# Antibody Fv changes against a phage HTH_XRE domain protein

The target is an HTH_XRE domain containing protein from an uncultured Caudovirales phage.

Target sequence: MTSLQFRALLEKHGLSQLAFARLANADPRLVRRWADKRRAHPLTMGAEMRILMALQSKGISSKAAP

Starting Fv, numbered sequentially along each chain: VH: QVQLQESGPGLVKPSETLSLTCTVSGGGSITSISFLGWIRQPPGKGLEWIGSIFDGVITSYNPSLKSRVTISVDTSKNQFSLKMNSMTAADTAVYYCARHILNFPYIPGRITLRIKSYWGQGTLVTVSS VL: QSALTQPPSVSGAPGQRVAISCTGSSASINSGFNVHWYQQLPRTAPKLLIYGNSKRPSGVPDRFSGSQSGTSASLVITGLQPEDEADYFCQSPYNSPFVAVFGTGTKVTVL

A model of the two together, with the target as the first chain:
Amino acid sequence: MTSLQFRALLEKHGLSQLAFARLANADPRLVRRWADKRRAHPLTMGAEMRILMALQSKGISSKAAP
Amino acid sequence: QVQLQESGPGLVKPSETLSLTCTVSGGGSITSISFLGWIRQPPGKGLEWIGSIFDGVITSYNPSLKSRVTISVDTSKNQFSLKMNSMTAADTAVYYCARHILNFPYIPGRITLRIKSYWGQGTLVTVSS
Amino acid sequence: QSALTQPPSVSGAPGQRVAISCTGSSASINSGFNVHWYQQLPRTAPKLLIYGNSKRPSGVPDRFSGSQSGTSASLVITGLQPEDEADYFCQSPYNSPFVAVFGTGTKVTVL
Repeated sequence: MTSLQFRALLEKHGLSQLAFARLANADPRLVRRWADKRRAHPLTMGAEMRILMALQSKGISSKAAP
Repeated sequence: QVQLQESGPGLVKPSETLSLTCTVSGGGSITSISFLGWIRQPPGKGLEWIGSIFDGVITSYNPSLKSRVTISVDTSKNQFSLKMNSMTAADTAVYYCARHILNFPYIPGRITLRIKSYWGQGTLVTVSS
Repeated sequence: QSALTQPPSVSGAPGQRVAISCTGSSASINSGFNVHWYQQLPRTAPKLLIYGNSKRPSGVPDRFSGSQSGTSASLVITGLQPEDEADYFCQSPYNSPFVAVFGTGTKVTVL
């Protein structure tokens, strides 16, 4: 996954970087680096796993009981 | 009921480009949190994953095919497509489209992921002069 | 991208137990990734049989079970039935949760 793809993912879900960091339980500075337009290298497998888990958790939050 | 159907030519000449479309009926938008994928199977052989698009945004490809494969989505038609360049006889196969929907049933105190899998019937593509 | 290794065939009489191995690498099975299993009846599309290593979708009989350990996964069919004669494929992520690889496939023959 590239930073461009990650930014497109955030845009699709209407999530700011800060909102995503809260959803993913991640440091906002780390999420900013994932989204950085100057980032040349793809996101790591670890970052990809955290992103996938956070998106799955978003589905859980929308269906979960209090 | 979710149904997938592949469409496209059954015969392709060597060096030409294959173009297949998968039409998804039922089950709402295809850009939800799901994998939309293409898989092929040469006659009498095993399954080969070609690639997928996750959540309508994240495209990923089989590294051995990546240089000649493109997967795209047309949300207005509820369709996704495969384009494969430079076809050879080795690319003769049944081509399947598939959708894997991620579902989170509520279970107190745990995160439970369920997957619903839907496949098209497959379409035979023959590469021959 | 290397396919996951499966035995080409296994066989058993009705009522017997058969097991199918699926062997990968640390880039596939042993990286916290879940293994899926597909059943393919003759001239049909594959059908999801087991997901998340051991979970059965609705409508799959409990004689089908799955497990994962190390870089290997296993599908077990107990009480083998004539309708279980099919090809079986494992699937795992590879180096990424967004990249997949299938096993080489196993033909189950019911004697």

All structures and binding outcomes here come from computed predictions, not measurements.

## Round 1: heavy-chain T31S/R114M

Heavy-chain T31S/R114M scores far above the starting design and becomes the running best. In CDR-H1, T31 made a backbone hydrogen bond to target K12, which the smaller serine only grazes. Position 114 in CDR-H3 has no steady target contact as either residue, and light-chain F33 loses target M49. These contacts don't explain the gain.

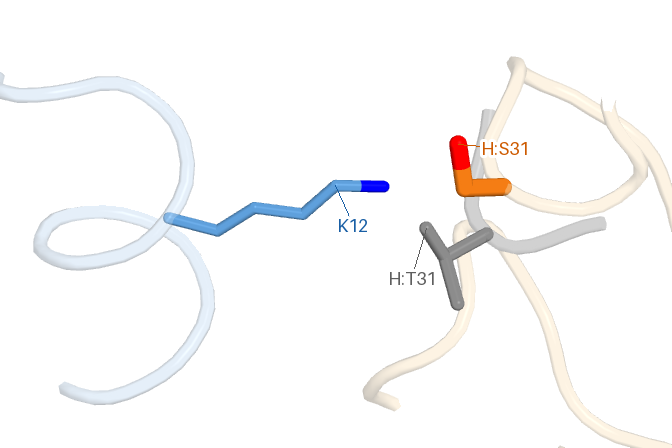
Heavy-chain T31S beside target K12, with the old side chain gray, the new one orange and the target blue. Only one of the repeated predictions is pictured each time, with dashes for its possible hydrogen bonds; the discussion ignores those that don't recur across predictions.

## Round 2: heavy-chain V57Y/I58S

With heavy-chain V57Y/I58S, the design scores far below the running best. These CDR-H2 residues lay against the target, V57 on L9 and K12, and I58 on M1 and L9. The variant has no reliable placement. Tyrosine may be too bulky, or serine too small and polar, for this largely aliphatic surface.

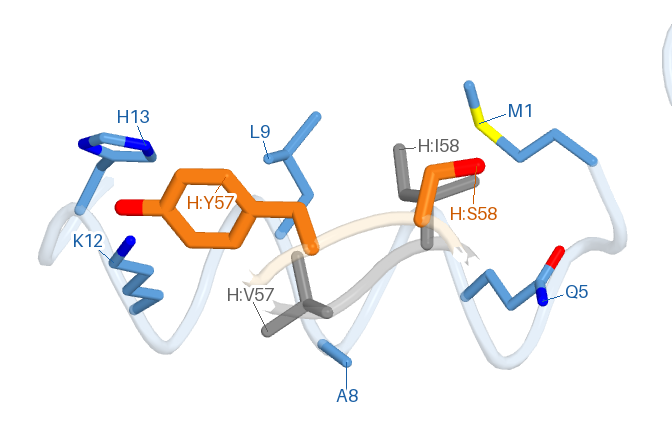
Heavy-chain V57Y/I58S laid onto the earlier pose, with target M1, Q5, A8, L9, K12 and H13.

## Round 3: heavy-chain R99W/T112P

Heavy-chain R99W/T112P scores above the running best and replaces it. Neither CDR-H3 position held a steady contact before. Now the pose shifts, with W99 resting on target A65 and P112 on target L52. Heavy-chain F104 gains target L55, heavy-chain P105 makes a backbone hydrogen bond to target Q56, and light-chain F33 regains target M49. The added nonpolar packing plausibly helps, though neither change is isolated.

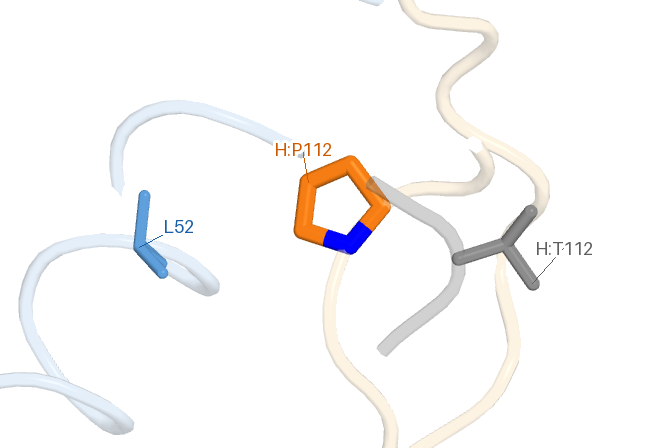
Heavy-chain T112P beside target L52, with the old binder laid onto the new pose.

## Round 4: heavy-chain Y106F/R110G

The pair heavy-chain Y106F/R110G scores below the running best. Both original residues only brushed target Q56, and neither replacement makes a steady contact. Elsewhere, heavy-chain F104 and I111 lose target L55 and L52, respectively. Removing a hydroxyl and introducing a flexible glycine may unsettle CDR-H3.

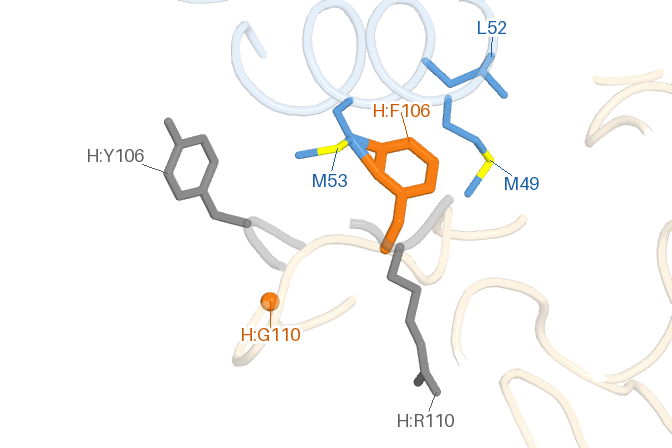
Heavy-chain Y106F/R110G near target M49, L52 and M53, with the old binder laid onto the new pose.

## Round 5: heavy-chain G109V/Y118L

Heavy-chain G109V/Y118L scores below the running best. G109 skimmed target M49 and M53, and Y118 target P66, but their replacements hold no steady contact. The pose moves, gaining some nonpolar packing while losing heavy-chain F104's contact with target L55 and the hydrogen bonds from heavy-chain T59 to target Q5 and heavy-chain P105 to target Q56. Branched valine may restrict a loop shape that glycine allows.

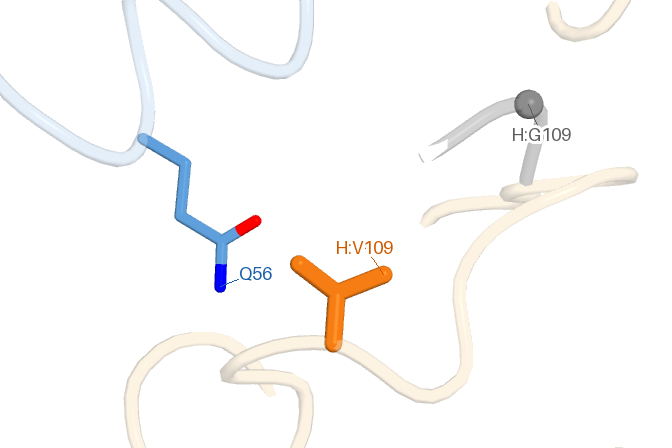
Heavy-chain G109V near target Q56, with the old binder laid onto the new pose.

## Round 6: heavy-chain S31V/D55Y

Carrying heavy-chain S31V/D55Y, the Fv scores far below the running best and cannot be positioned with confidence. In the running best, S31 has a backbone hydrogen bond to target K12. D55, in CDR-H2, packs against target L9 and K12, forms a salt bridge and a backbone hydrogen bond with K12, and hydrogen-bonds to H13. Tyrosine cannot supply that negative charge, a likely cost, although valine may contribute too.

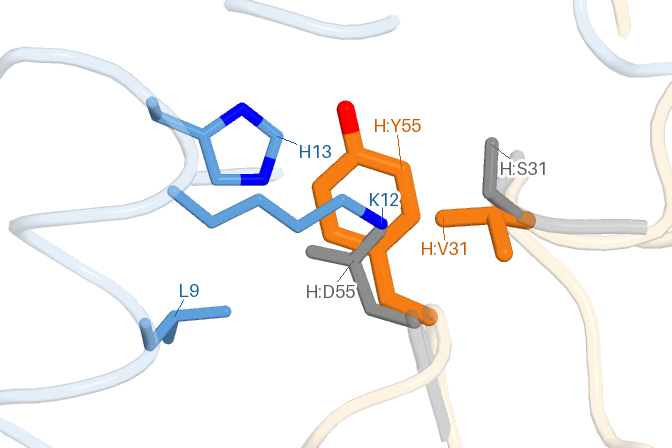
Heavy-chain D55Y/S31V laid onto the earlier pose, with target L9, K12 and H13.

## Round 7: heavy-chain S31R/I33R

Heavy-chain S31R/I33R scores far below the running best, with no dependable pose. S31 bonded to target K12 through its backbone, and I33 leaned on target H13. Long, positively charged arginines probably sit badly so near that lysine.

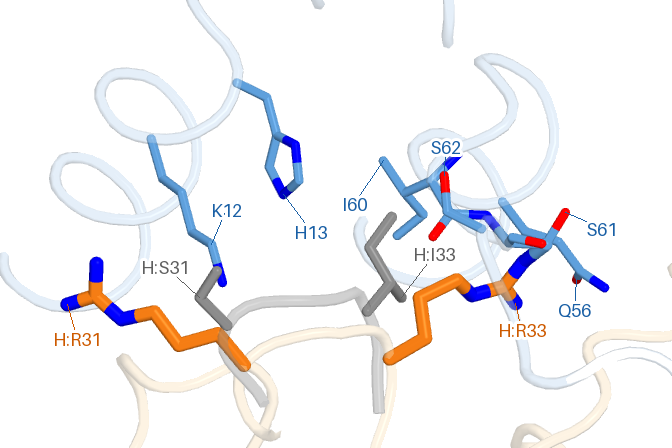
Heavy-chain I33R/S31R with target K12, H13, Q56, I60, S61 and S62.

## Round 8: heavy-chain Y118E and light-chain F33M

Heavy-chain Y118E with light-chain F33M scores about level with the running best, which stays. In CDR-L1, methionine covers target M45 and M49 as phenylalanine did, suggesting that a ring is dispensable here. E118 gives up a marginal contact with target P66. In the shifted pose, heavy-chain P105 gains packing on target M49, L52 and M53, perhaps offsetting lost hydrogen bonds to Q5 and Q56.

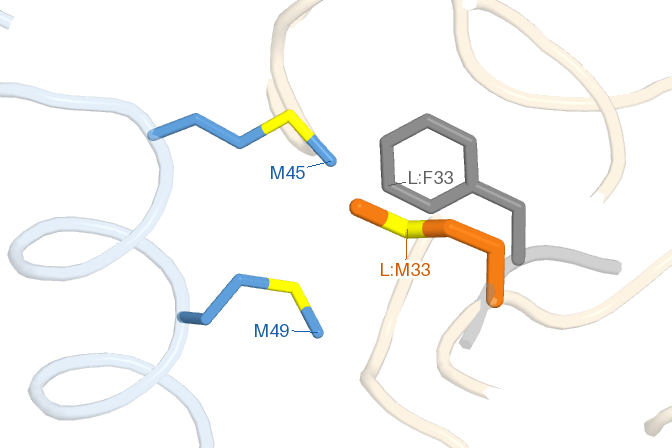
Light-chain F33M beside target M45 and M49.

## Round 9: heavy-chain D55S/T59V

The combination heavy-chain D55S/T59V scores far below the running best, and its placement is uncertain. Serine lacks the charge and reach that D55 brought to target K12 and H13. T59 hydrogen-bonded to target Q5 through both backbone and side chain, and valine has no hydroxyl. Either polar loss could matter.

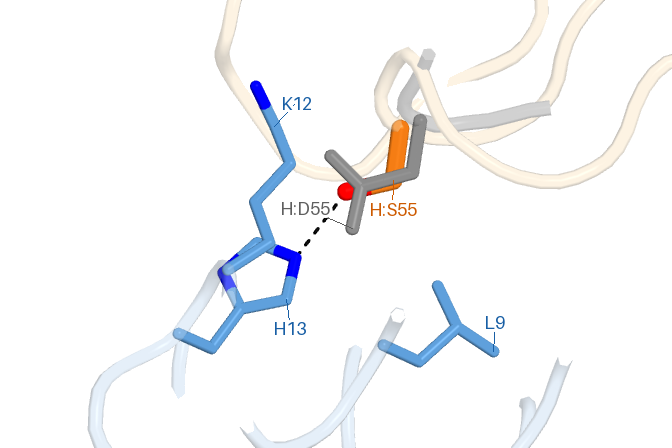
Heavy-chain D55S with target L9, K12 and H13.

## Round 10: heavy-chain I58S/I101M

Heavy-chain I58S/I101M scores far below the running best. I58 packed against target M1 and Q5, whereas serine makes only glancing contact with these and L9. M101 loses isoleucine's contact with target A65. The pose shifts, and CDR-H3 gives up contacts with target L52, L55 and Q56. Together with round 2, this suggests that position 58 needs more nonpolar surface than serine offers.

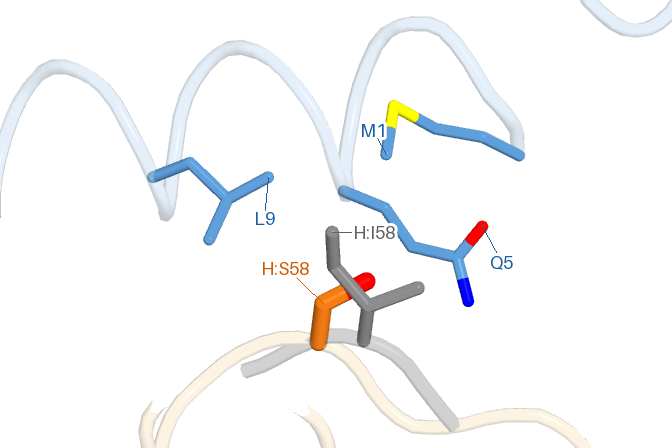
Heavy-chain I58S beside target M1, Q5 and L9.

## Round 11: heavy-chain V57N/W99V

With heavy-chain V57N/W99V, the Fv scores far below the running best and has no trustworthy pose. V57 sat on target A8 and L9, a nonpolar patch that probably suits an amide poorly. Valine at 99 also removes the large ring that reached target A65, so the cause remains ambiguous.

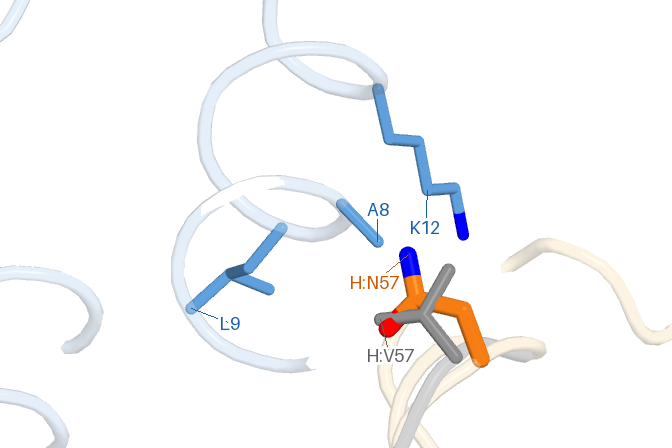
Heavy-chain V57N laid onto the earlier pose, with target A8, L9 and K12.

## Round 12: heavy-chain I58E/F104M

Heavy-chain I58E/F104M scores far below the running best, again without a settled placement. Glutamate brings charge where isoleucine packed on target M1 and Q5, and methionine replaces the ring that lay on target L55 and Q56. Burying a carboxylate may be costly, as may losing that flat aromatic face.

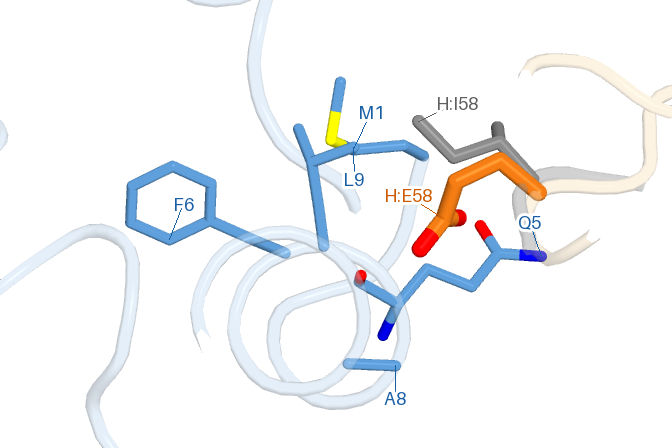
Heavy-chain I58E laid onto the earlier pose, with target M1, Q5, F6, A8 and L9.

## Round 13: heavy-chain S32D and light-chain P97L

Heavy-chain S32D with light-chain P97L scores about even with the running best and is not kept. In CDR-L3, P97 packed on target E48, M49 and L52. Leucine trades L52 for M45 and adds a backbone hydrogen bond to E48, plausibly using the amide hydrogen that proline lacks. D32 loses serine's faint contacts with target K12 and A65. The pose shifts, heavy-chain N103 gains a hydrogen bond to target Q56, and heavy-chain S31 loses its bond to target K12. Gains and losses may cancel.

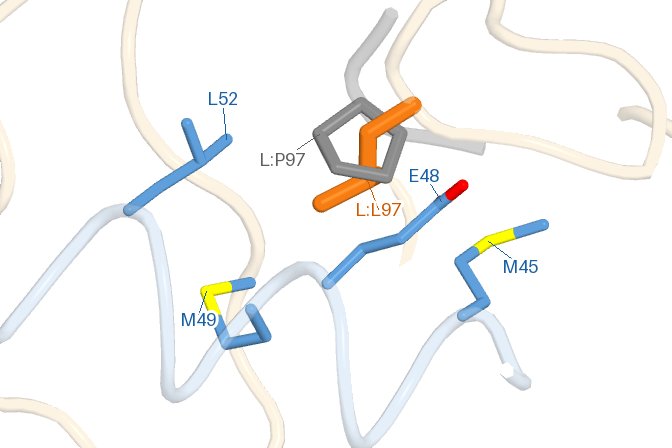
Light-chain P97L with target M45, E48, M49 and L52.

## Round 14: heavy-chain I58V and light-chain P97L

Heavy-chain I58V with light-chain P97L scores above the running best and takes its place. L97 again reaches target M45 and bonds to E48, this time retaining L52 as well as M49. V58, still branched and nonpolar, moves from target M1 and Q5 to Q5 and L9. As the pose adjusts, heavy-chain I33 gains target L55, F54 gains target L9, and F104 exchanges target L55 for M53. This broader packing seems to outweigh lost hydrogen bonds from heavy-chain T59 and P105, but neither change is tested alone.

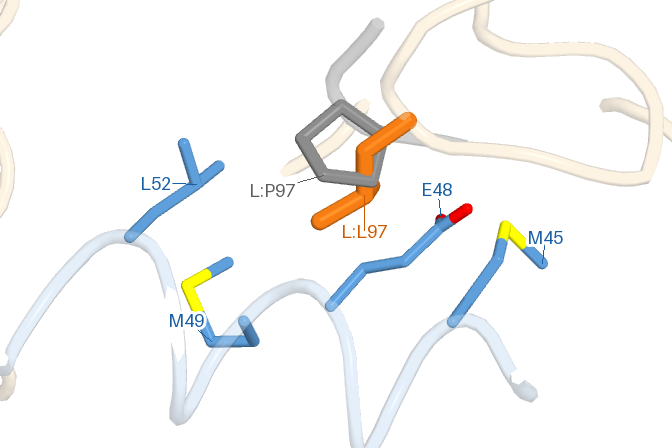
Light-chain P97L among target M45, E48, M49 and L52.

## Round 15: heavy-chain D55N and light-chain F98L

Heavy-chain D55N with light-chain F98L scores far below the running best. Asparagine keeps the packing on target L9 and K12 and the hydrogen bond to H13, but loses the salt bridge and backbone bond to K12. F98 spanned target M1, E48 and L52, while leucine reaches only M1. Heavy-chain I33 and F54 also lose target H13 and L55, respectively. Both the missing charge and the missing ring are plausible causes.

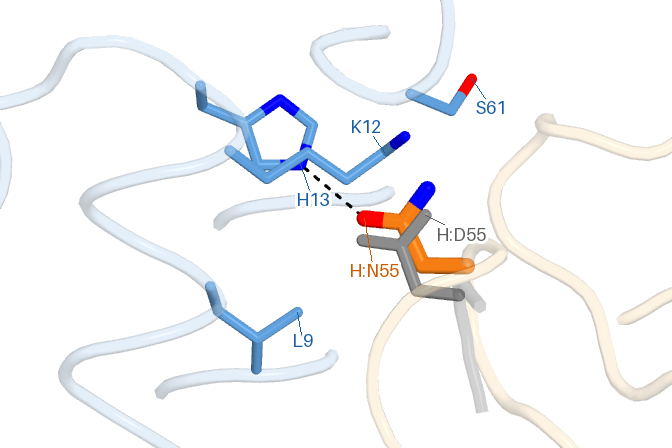
Heavy-chain D55N with target L9, K12, H13 and S61.

## What the target wants

The best design comes from round 14 and carries heavy-chain T31S/I58V/R99W/T112P/R114M and light-chain P97L. It scores far above the start, with a confidently predicted interface.

Final sequence: VH: QVQLQESGPGLVKPSETLSLTCTVSGGGSISSISFLGWIRQPPGKGLEWIGSIFDGVVTSYNPSLKSRVTISVDTSKNQFSLKMNSMTAADTAVYYCAWHILNFPYIPGRIPLMIKSYWGQGTLVTVSS VL: QSALTQPPSVSGAPGQRVAISCTGSSASINSGFNVHWYQQLPRTAPKLLIYGNSKRPSGVPDRFSGSQSGTSASLVITGLQPEDEADYFCQSPYNSLFVAVFGTGTKVTVL

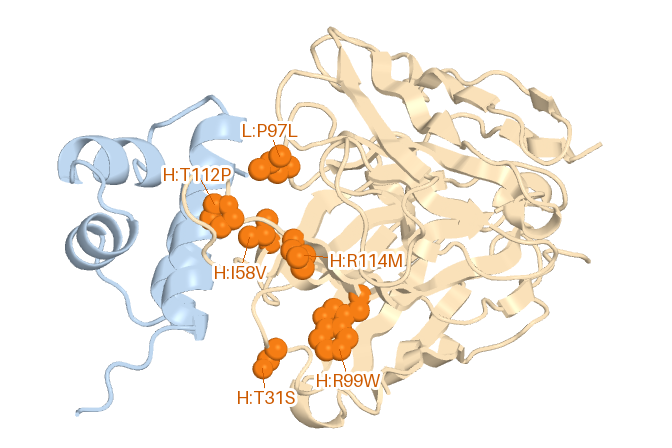
The final complex, with the target pale blue, the binder pale orange and side chains that differ from the start as orange spheres.

Around target K12 and H13, the predictions favor aspartate at heavy-chain 55, a small serine at 31 and a nonpolar isoleucine at 33. Along target Q5, A8 and L9, they favor compact, branched hydrophobes at heavy-chain 57 and 58, with T59 bonding to Q5 through its backbone.

The target helix from M45 to Q56 favors nonpolar cover from heavy-chain F54 and F104 and light-chain L97 and F98. Hydrogen bonds complete it, from light-chain S96 and L97 to target E48 and from the heavy-chain L102 backbone to target Q56.

Since every change comes paired, individual preferences remain inferences. The predictions argue against removing the charge at heavy-chain 55, adding arginines near target K12, putting polar residues at heavy-chain 57 or 58, and giving up the rings at heavy-chain 104 or light-chain 98.